# An antibody Fv against a bacterial SRPBCC family protein

The surface covered by this antibody brought together distant parts of a bacterial SRPBCC family protein: an N-terminal strand and the loop after it, a turn between later strands, and the end of the C-terminal helix. It was largely polar, with both acidic and basic side chains.

Target sequence: MATIIRQTTIDVTPAEAWAALEDFGAVHRRLAAGFVATCTLDAPEVRAITFVNGAAARERLVGVDHDARRLAYSVIESGLGFSHHNAAAQVVEQGERTVFVWTTDLLPDDLADAVAGLMDAGLAAIKATLEHQQPAQ

Starting Fv: VH: EVQLQQSGGELAKPGASVKMSCKSSGYTIAQFPTHWAKQAAGAGLEWIGYIDLEEDRIAYNAAFKGKATLAADKSSSTAYMAAAALTSEDSAVYYCARQKYKALKYWGQGTTLTVSS VL: DVLMTQAPLTLPVSLGDQASISCRSSQALSNGNGKNFLEWYLQKPGQSPALLIYKASMRSSGVPDRFSGSGSGTDFTLKISRVEAEDLGVYYCFQSFHLPQTFGGGTKLEIK

Structure prediction before any mutation:
Amino acid sequence: MATIIRQTTIDVTPAEAWAALEDFGAVHRRLAAGFVATCTLDAPEVRAITFVNGAAARERLVGVDHDARRLAYSVIESGLGFSHHNAAAQVVEQGERTVFVWTTDLLPDDLADAVAGLMDAGLAAIKATLEHQQPAQ
Amino acid sequence: EVQLQQSGGELAKPGASVKMSCKSSGYTIAQFPTHWAKQAAGAGLEWIGYIDLEEDRIAYNAAFKGKATLAADKSSSTAYMAAAALTSEDSAVYYCARQKYKALKYWGQGTTLTVSS
Amino acid sequence: DVLMTQAPLTLPVSLGDQASISCRSSQALSNGNGKNFLEWYLQKPGQSPALLIYKASMRSSGVPDRFSGSGSGTDFTLKISRVEAEDLGVYYCFQSFHLPQTFGGGTKLEIK
């Protein structure tokens, strides 16, 4: 059983970070440019995405809590072979800092290292996108 | 409360070097980039550069590269700017400022540098 | 380097007037996502600069709502709906999108 938690600081307001996160169909443009290459909505709650590394996934929106600034989703199709996947992204305030917290719960456990690496790359892209910088390679 | 306290005014001879400080309180200096700007008497503001300990990055305006050197000491929560090979054109007020939301939210009071002619 | 051109250089007003200051950049201050990294600072006599507006239109905390910023692309405006004595000083625009980051030349707001 694997739970992965990653976070980064983002030098924007919590409201700005949340506005990008909550726009589910715009993840490739507003949230994670340079990590997610394309995004289309197959349904209001299902996004079909391709990553810049060539992989694809379909993700289902599980929940949105505007007061907590938290969005939960699940990968329902991918090339990685999940038997279970749930993830949440949350914008929190720690002192003066806006912190983007990304949590993934997954099975089987042996995918954990690969997924953690993707989340690290994703957070770097999310920080660059929200701070309006070009992503570092 | 966030505060930036800059070191006292400096009087220097041409060719000398100076090092001025910017002590932060109310936050950890590694949490936010520190910027520096120059304002000559009767003139506008000119951006020098920033240091970002979290991203391990220092960026300079090309006009100040080789003139100014930025550093920081996390343990004392102090940023530094050194200026070398001083001339009368380096006479100015120098400000430090802390970034928030990519803007310069908090400013020090300024350090006046006078380079004798 | 991105050139930031302010107009007017000096803006004489009477207290209570509306004031408008323009800032034009030589390059766009966004990457196409609608956010413009243009700031406005006020430097009152004998003081350090103070942030008024960031991202072209966002008021910094504690800044009165008589201050508003607008514009996009390369053309930006700061407006003061009713000038008060505490608003006098030099206004600078600043772009934080390109390196080097650059200030405008300033606009002095003064009493007629």

HC and LC mark the antibody's heavy and light chains, each numbered sequentially, and residues without either label belong to the target. All structures and binding effects described here came from calculation, not from experiment. Each candidate was built on, and compared with, the baseline, the best design up to that point.

## HC E54Y

HC E54, in CDR-H2, formed a hydrogen bond with T9 and a salt bridge with R97. With tyrosine in its place, the candidate severely underperformed in silico and was set aside. No reliable binding pose emerged. Tyrosine is bulkier and lacks the charge that complemented R97, and either difference may have mattered.

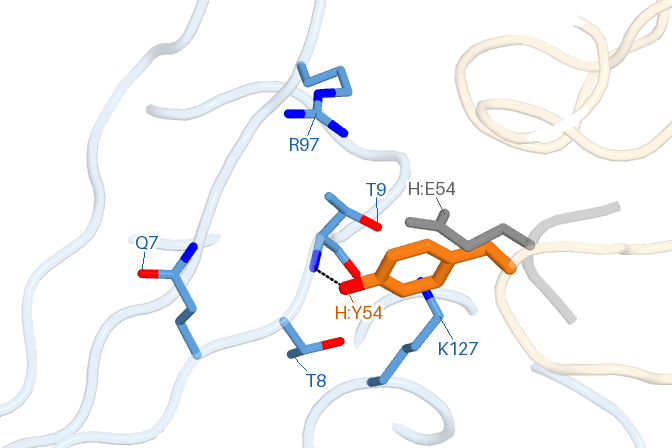
HC E54Y near T9, R97 and K127, with the old side chain in gray, the new one in orange and target residues in blue. Only one of the repeated predictions is pictured each time, with dashes for its possible hydrogen bonds; the text follows the consensus of the predictions, so the two can differ.

## HC Q31K/Y101K and LC F37L

HC Q31 rested against R97, and LC F37 against H132. HC Y101 lay across V12 and T13 and made a backbone hydrogen bond with D11. The modelled interface deteriorated sharply, and the baseline stood. The complex was too uncertain to assign contacts. Repulsion between HC K31 and R97 was plausible, but so was the cost of losing both aromatic rings.

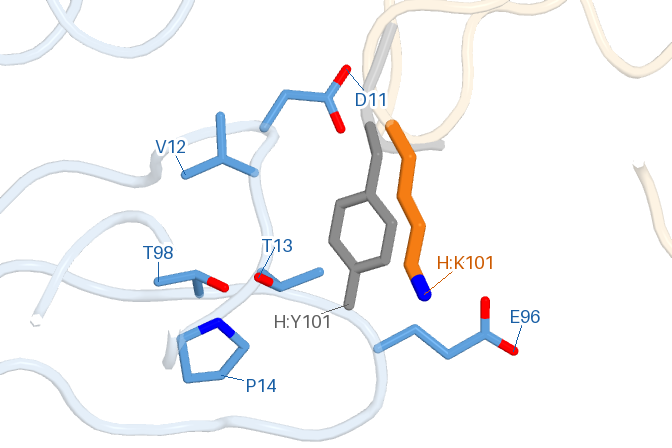
HC Y101K beside D11, V12 and T13.

## HC Y101N

This mutation removed the CDR-H3 ring that covered V12 and T13. The candidate performed on a par with the baseline in silico and was not adopted. Asparagine kept the backbone hydrogen bond with D11 but gave up the packing. Nearby, HC K100 traded its E96 salt bridge for a bond to that residue's backbone, and HC K102 left E131. The ring thus appeared dispensable, at least with the D11 bond intact.

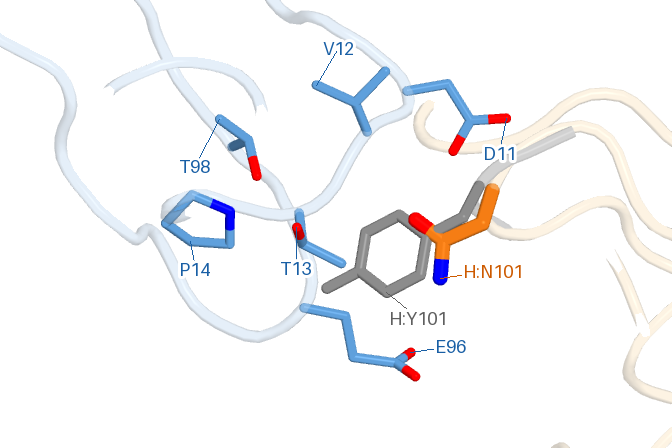
HC Y101N with D11, V12, T13 and E96.

## HC T28I/Q31N and LC F97Y

HC T28 had no persistent target contact, HC Q31 lay against R97, and LC F97 grazed H132. Together the mutations underperformed in silico, and none was kept. Without a trustworthy pose, the contacts offered no explanation.

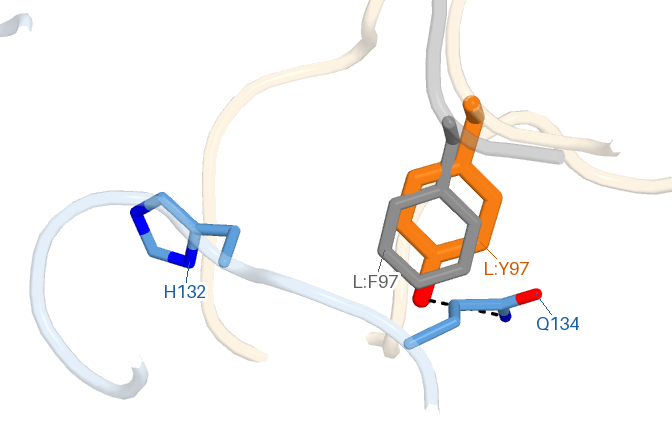
LC F97Y near H132 and Q134.

## LC Y54R

LC Y54, a framework residue just before CDR-L2, only brushed T13. With arginine there, the modelled interface improved, and the candidate became the baseline. LC R54 formed a salt bridge with E16, and LC M58 settled against the same glutamate. The likely benefit was that a long, positive side chain could reach an acid that the tyrosine had left unused.

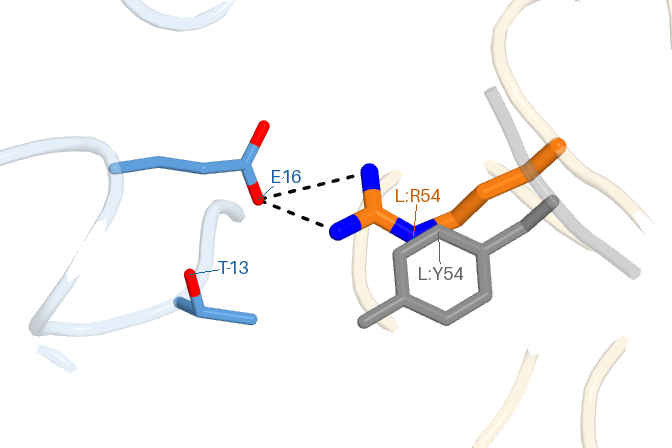
LC Y54R beside T13 and E16.

## HC K102M

HC K102, in CDR-H3, lay against D11 and E131 and made a backbone hydrogen bond with D11. The methionine candidate outperformed the baseline in silico and replaced it. HC M102 preserved those contacts and added a hydrogen bond between its main chain and that of D11.

Although both neighbours were acidic, the lysine had formed no salt bridge with them. Methionine probably supplied similar reach and packing without the cost of stripping water from a charge.

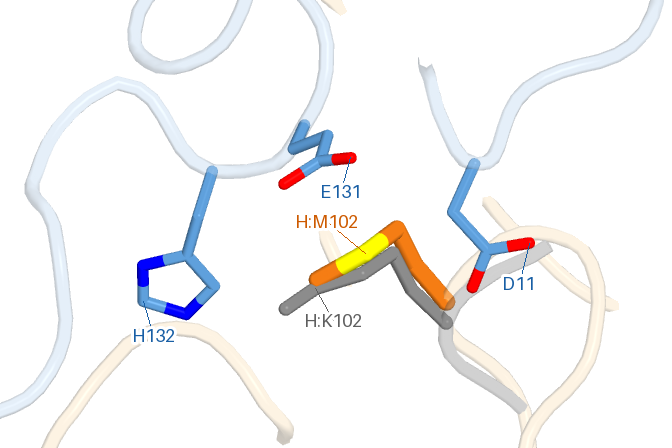
HC K102M among D11, E131 and H132.

## HC Q31Y

In the current baseline, HC Q31 of CDR-H1 made only glancing contact with R97. Tyrosine caused the modelled interface to deteriorate, so glutamine stayed. The ring did settle against R97, and HC E55 gained a salt bridge with K127, but HC E54 lost its bridge with R97. The new packing may have displaced a more valuable charge pair.

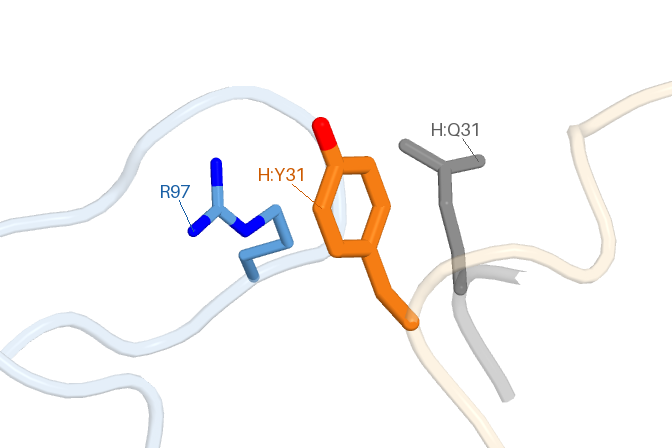
HC Q31Y next to R97.

## HC Q31D/K100R and LC F97Y

HC Q31 skimmed R97, HC K100 formed a salt bridge with E96, and LC F97 leaned on H132. This combination underperformed in silico and was dropped. HC D31 gained a salt bridge with R97, HC E54 bonded to T9, and LC Y97 added a backbone hydrogen bond with Q134. HC R100, however, only grazed D11 and E96. The lost E96 bridge was a plausible cause, though not an isolated one.

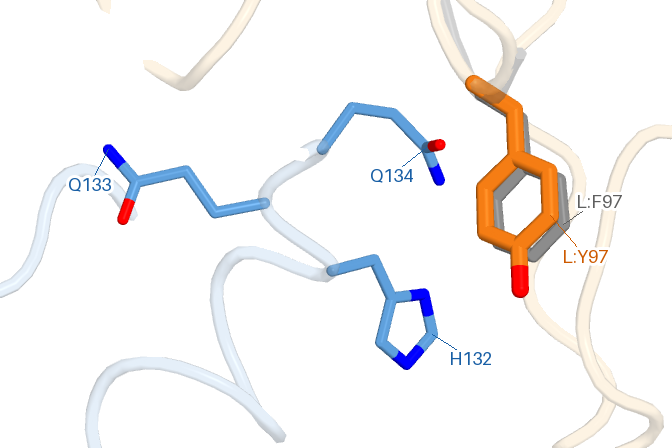
LC F97Y with H132, Q133 and Q134.

## LC F97Y

Here the CDR-L3 phenylalanine against H132 gained a hydroxyl, with no accompanying mutation. The modelled interface was essentially unchanged in quality, and the baseline was retained. Tyrosine contacted Q134 as well as H132, to no evident benefit. This suggested that the setbacks in earlier candidates carrying it had involved the HC mutations.

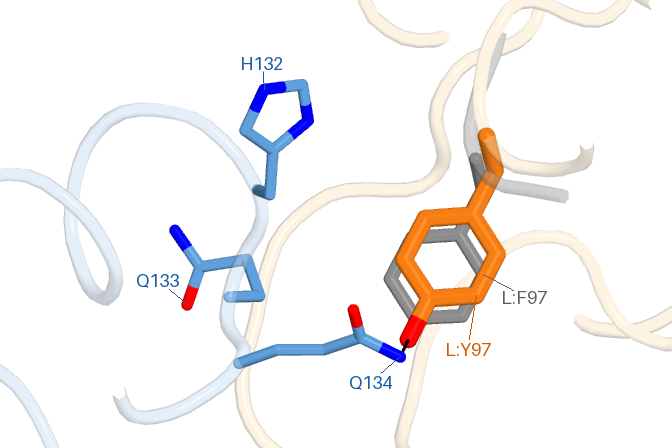
LC F97Y alone, beside H132, Q133 and Q134.

## LC N31D/F37W/F97Y

LC N31 had no stable contact, LC F37 covered E131 and H132, and LC F97 adjoined H132. The modelled interface improved, and all three mutations were carried forward. LC D31 now met H132, LC W37 covered E131 and H132, and LC Y97 added a hydrogen bond to H132 and a backbone hydrogen bond with Q134. LC N33 also engaged the R29 backbone and lay against R30.

A closer enclosure of the histidine, whose ring can both stack and hydrogen-bond, may explain the gain. Since LC F97Y alone had been neutral, the other mutations probably contributed, separately or in concert with it.

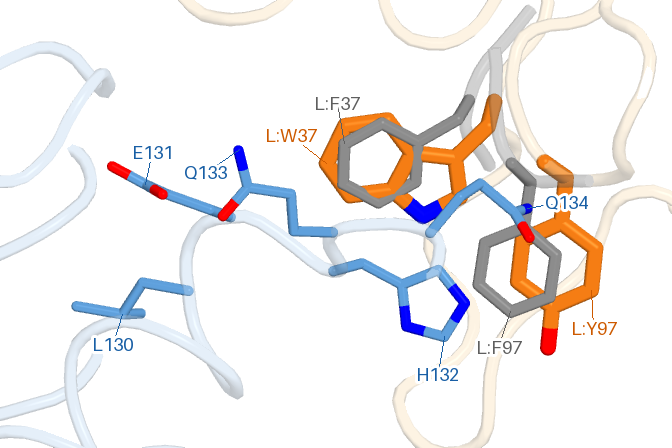
LC F37W/F97Y around E131, H132 and Q134.

## HC Y106A and LC R54K/Y97F

HC Y106 lightly touched E96, LC R54 paired with E16, and LC Y97 hydrogen-bonded with H132 and Q134. The candidate underperformed in silico by a wide margin and was discarded. HC A106 had no lasting contact, LC F97 kept only its packing against H132, and LC N33 left R30. LC K54 still bridged to E16, and LC K35 gained a bond to the T129 backbone. The lost hydrogen bonds may have hurt, as may the removal of a large ring supporting CDR-H3.

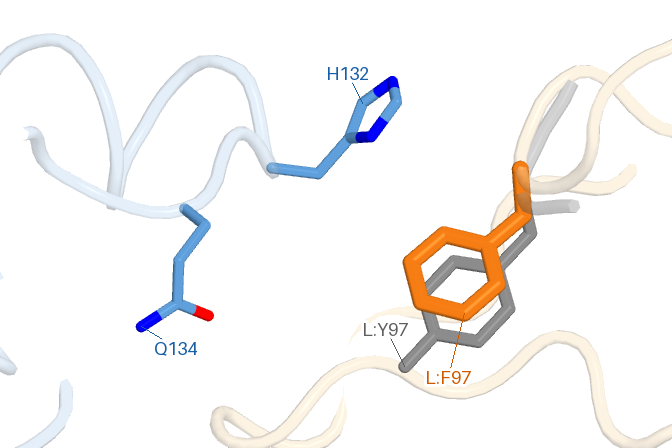
LC Y97F near H132 and Q134.

## LC L29V/G32S/K55R

LC L29 made no regular target contact, LC G32 brushed R29, and LC K55 formed a salt bridge with E16. This set outperformed the baseline in silico and succeeded it. Neither LC V29 nor LC S32 held a steady contact, while LC R55 maintained the bridge. LC K35 gained a hydrogen bond to the T129 backbone, and HC R57 lost contact with A136. Arginine's broad guanidinium group may have suited E16, or CDR-L1 may have been subtly reshaped; the contacts did not settle the matter.

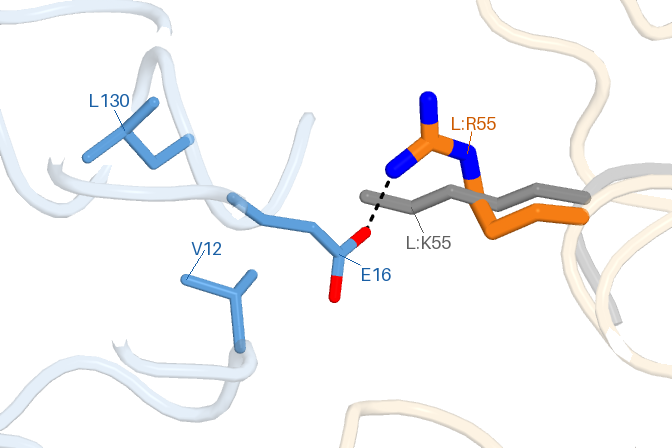
LC K55R with V12, E16 and L130.

## HC F32H/Y101V and LC R55K

HC F32 lay against E96 and R97, HC Y101 covered V12 and T13 while bonding with D11, and LC R55 paired with E16. A steep deterioration of the modelled interface followed, leaving the baseline in place. HC H32 merely grazed D11. HC V101 retained the D11 and V12 contacts, and LC K55 the salt bridge.

Elsewhere, HC K100 gained a bond to the E96 backbone, but HC M102 lost its main-chain pairing with D11, and LC N33 lost a bond to R29 and its contact with R30. Because position 101 had tolerated asparagine, the lost HC F32 packing was a reasonable, unproven suspect.

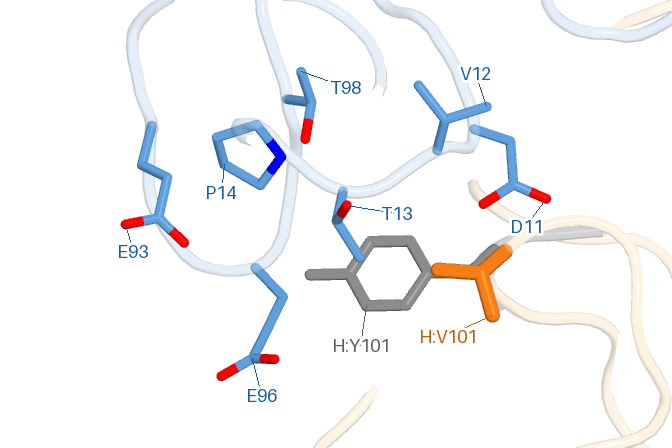
HC Y101V beside D11, V12 and T13.

## HC Q31W and LC N33E/R54Y

HC Q31 rested on R97, LC N33 hydrogen-bonded to R29 and lay against R29 and R30, and LC R54 bridged to E16. The candidate underperformed in silico and was not retained. HC W31 stayed against R97, LC E33 exchanged the hydrogen bonds for a salt bridge with R29, and HC K100 and HC Y106 gained contacts with E96. However, LC Y54 met T13 instead of E16, LC M58 left E16, and LC K35 released T129. Undoing the earlier gain at E16 probably accounted for part of the decline.

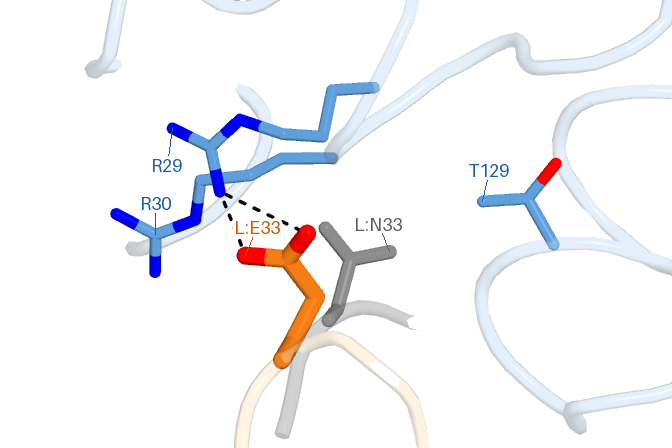
LC N33E near R29, R30 and T129.

## LC Q101P

LC Q101, in CDR-L3, had no consistent contact with the target. With proline, the candidate roughly matched the baseline in silico and was not taken forward. Proline likewise stayed clear of the target. The bond from LC K35 to the T129 backbone disappeared, which suggested that it contributed little.

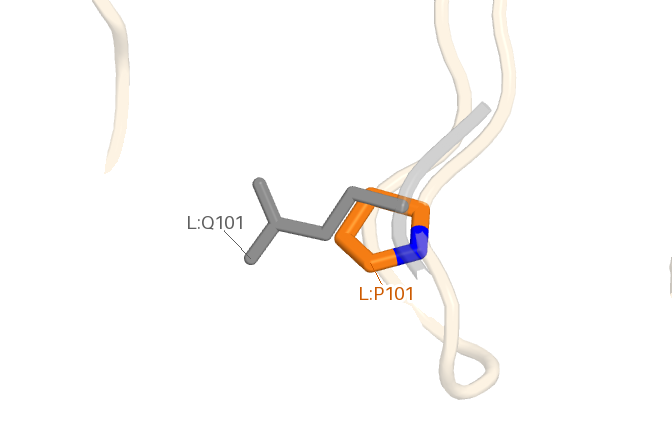
LC Q101P, with no target residue close enough to be drawn.

## LC S96W

LC S96, a small CDR-L3 residue, made faint contact with H132. On its replacement by tryptophan, the modelled interface deteriorated, and serine was kept. LC W96 made a backbone hydrogen bond with Q134, but on the other chain HC Q31 lost contact with R97. The bulky indole may have shifted the way the whole Fv sat.

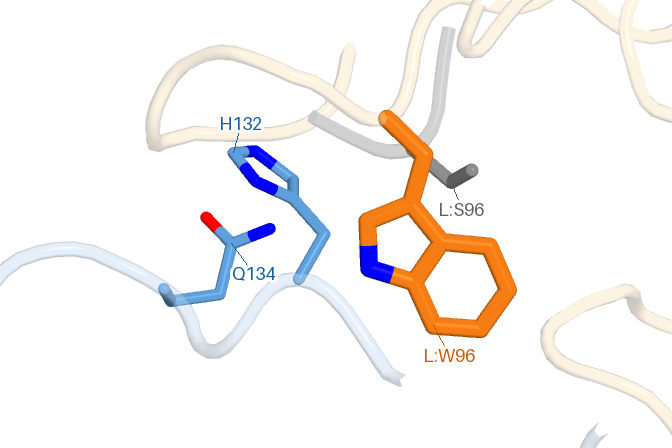
LC S96W beside H132 and Q134.

## HC R98Y/M102N and LC N33W

HC R98 formed a salt bridge with E96, HC M102 engaged D11 and E131, and LC N33 bonded to R29 and adjoined R30. The candidate heavily underperformed in silico, and the baseline held. No credible pose was obtained. Each mutation altered an established contact site, so the effect could not be traced to any one of them.

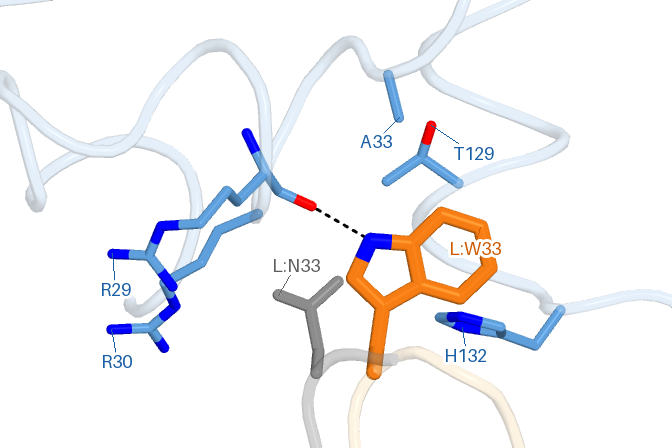
LC N33W near R29, R30, T129 and H132.

## The final design and what the target asked of a binder

The best design was the baseline established by LC L29V/G32S/K55R. In all, it carried HC K102M and LC L29V/N31D/G32S/F37W/Y54R/K55R/F97Y. It far outperformed the starting Fv in silico, and its interface was predicted with confidence.

Final Fv: VH: EVQLQQSGGELAKPGASVKMSCKSSGYTIAQFPTHWAKQAAGAGLEWIGYIDLEEDRIAYNAAFKGKATLAADKSSSTAYMAAAALTSEDSAVYYCARQKYMALKYWGQGTTLTVSS VL: DVLMTQAPLTLPVSLGDQASISCRSSQAVSDSNGKNWLEWYLQKPGQSPALLIRRASMRSSGVPDRFSGSGSGTDFTLKISRVEAEDLGVYYCFQSYHLPQTFGGGTKLEIK

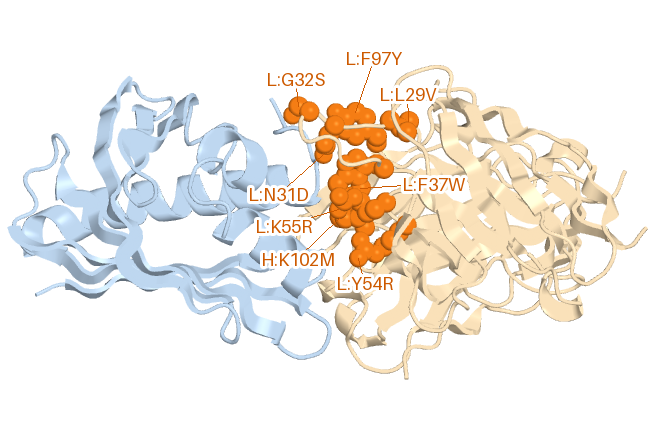
The final complex, with the target in pale blue, the binder in pale orange and side chains that differ from the start as orange spheres.

The predictions favored complementary charges where they could form salt bridges: arginine at LC 54 and LC 55 for E16, HC R98 and HC K100 for E96, and HC E54 for R97. Of these, LC 54 and HC 54 had the support of single mutations. At D11, they favored hydrogen bonds from CDR-H3 and an uncharged, flexible methionine at HC 102, while the ring at HC 101 appeared optional.

With less certainty about individual contributions, they favored aromatic side chains at LC 37 and LC 97 around H132, phenylalanine at HC 32 against E96 and R97, and a small polar asparagine at LC 33 beside R29 and R30.

They argued against large aromatics at HC 31, HC 54 and LC 96, and against gaining a new contact at the expense of an established salt bridge to E16, E96 or R97.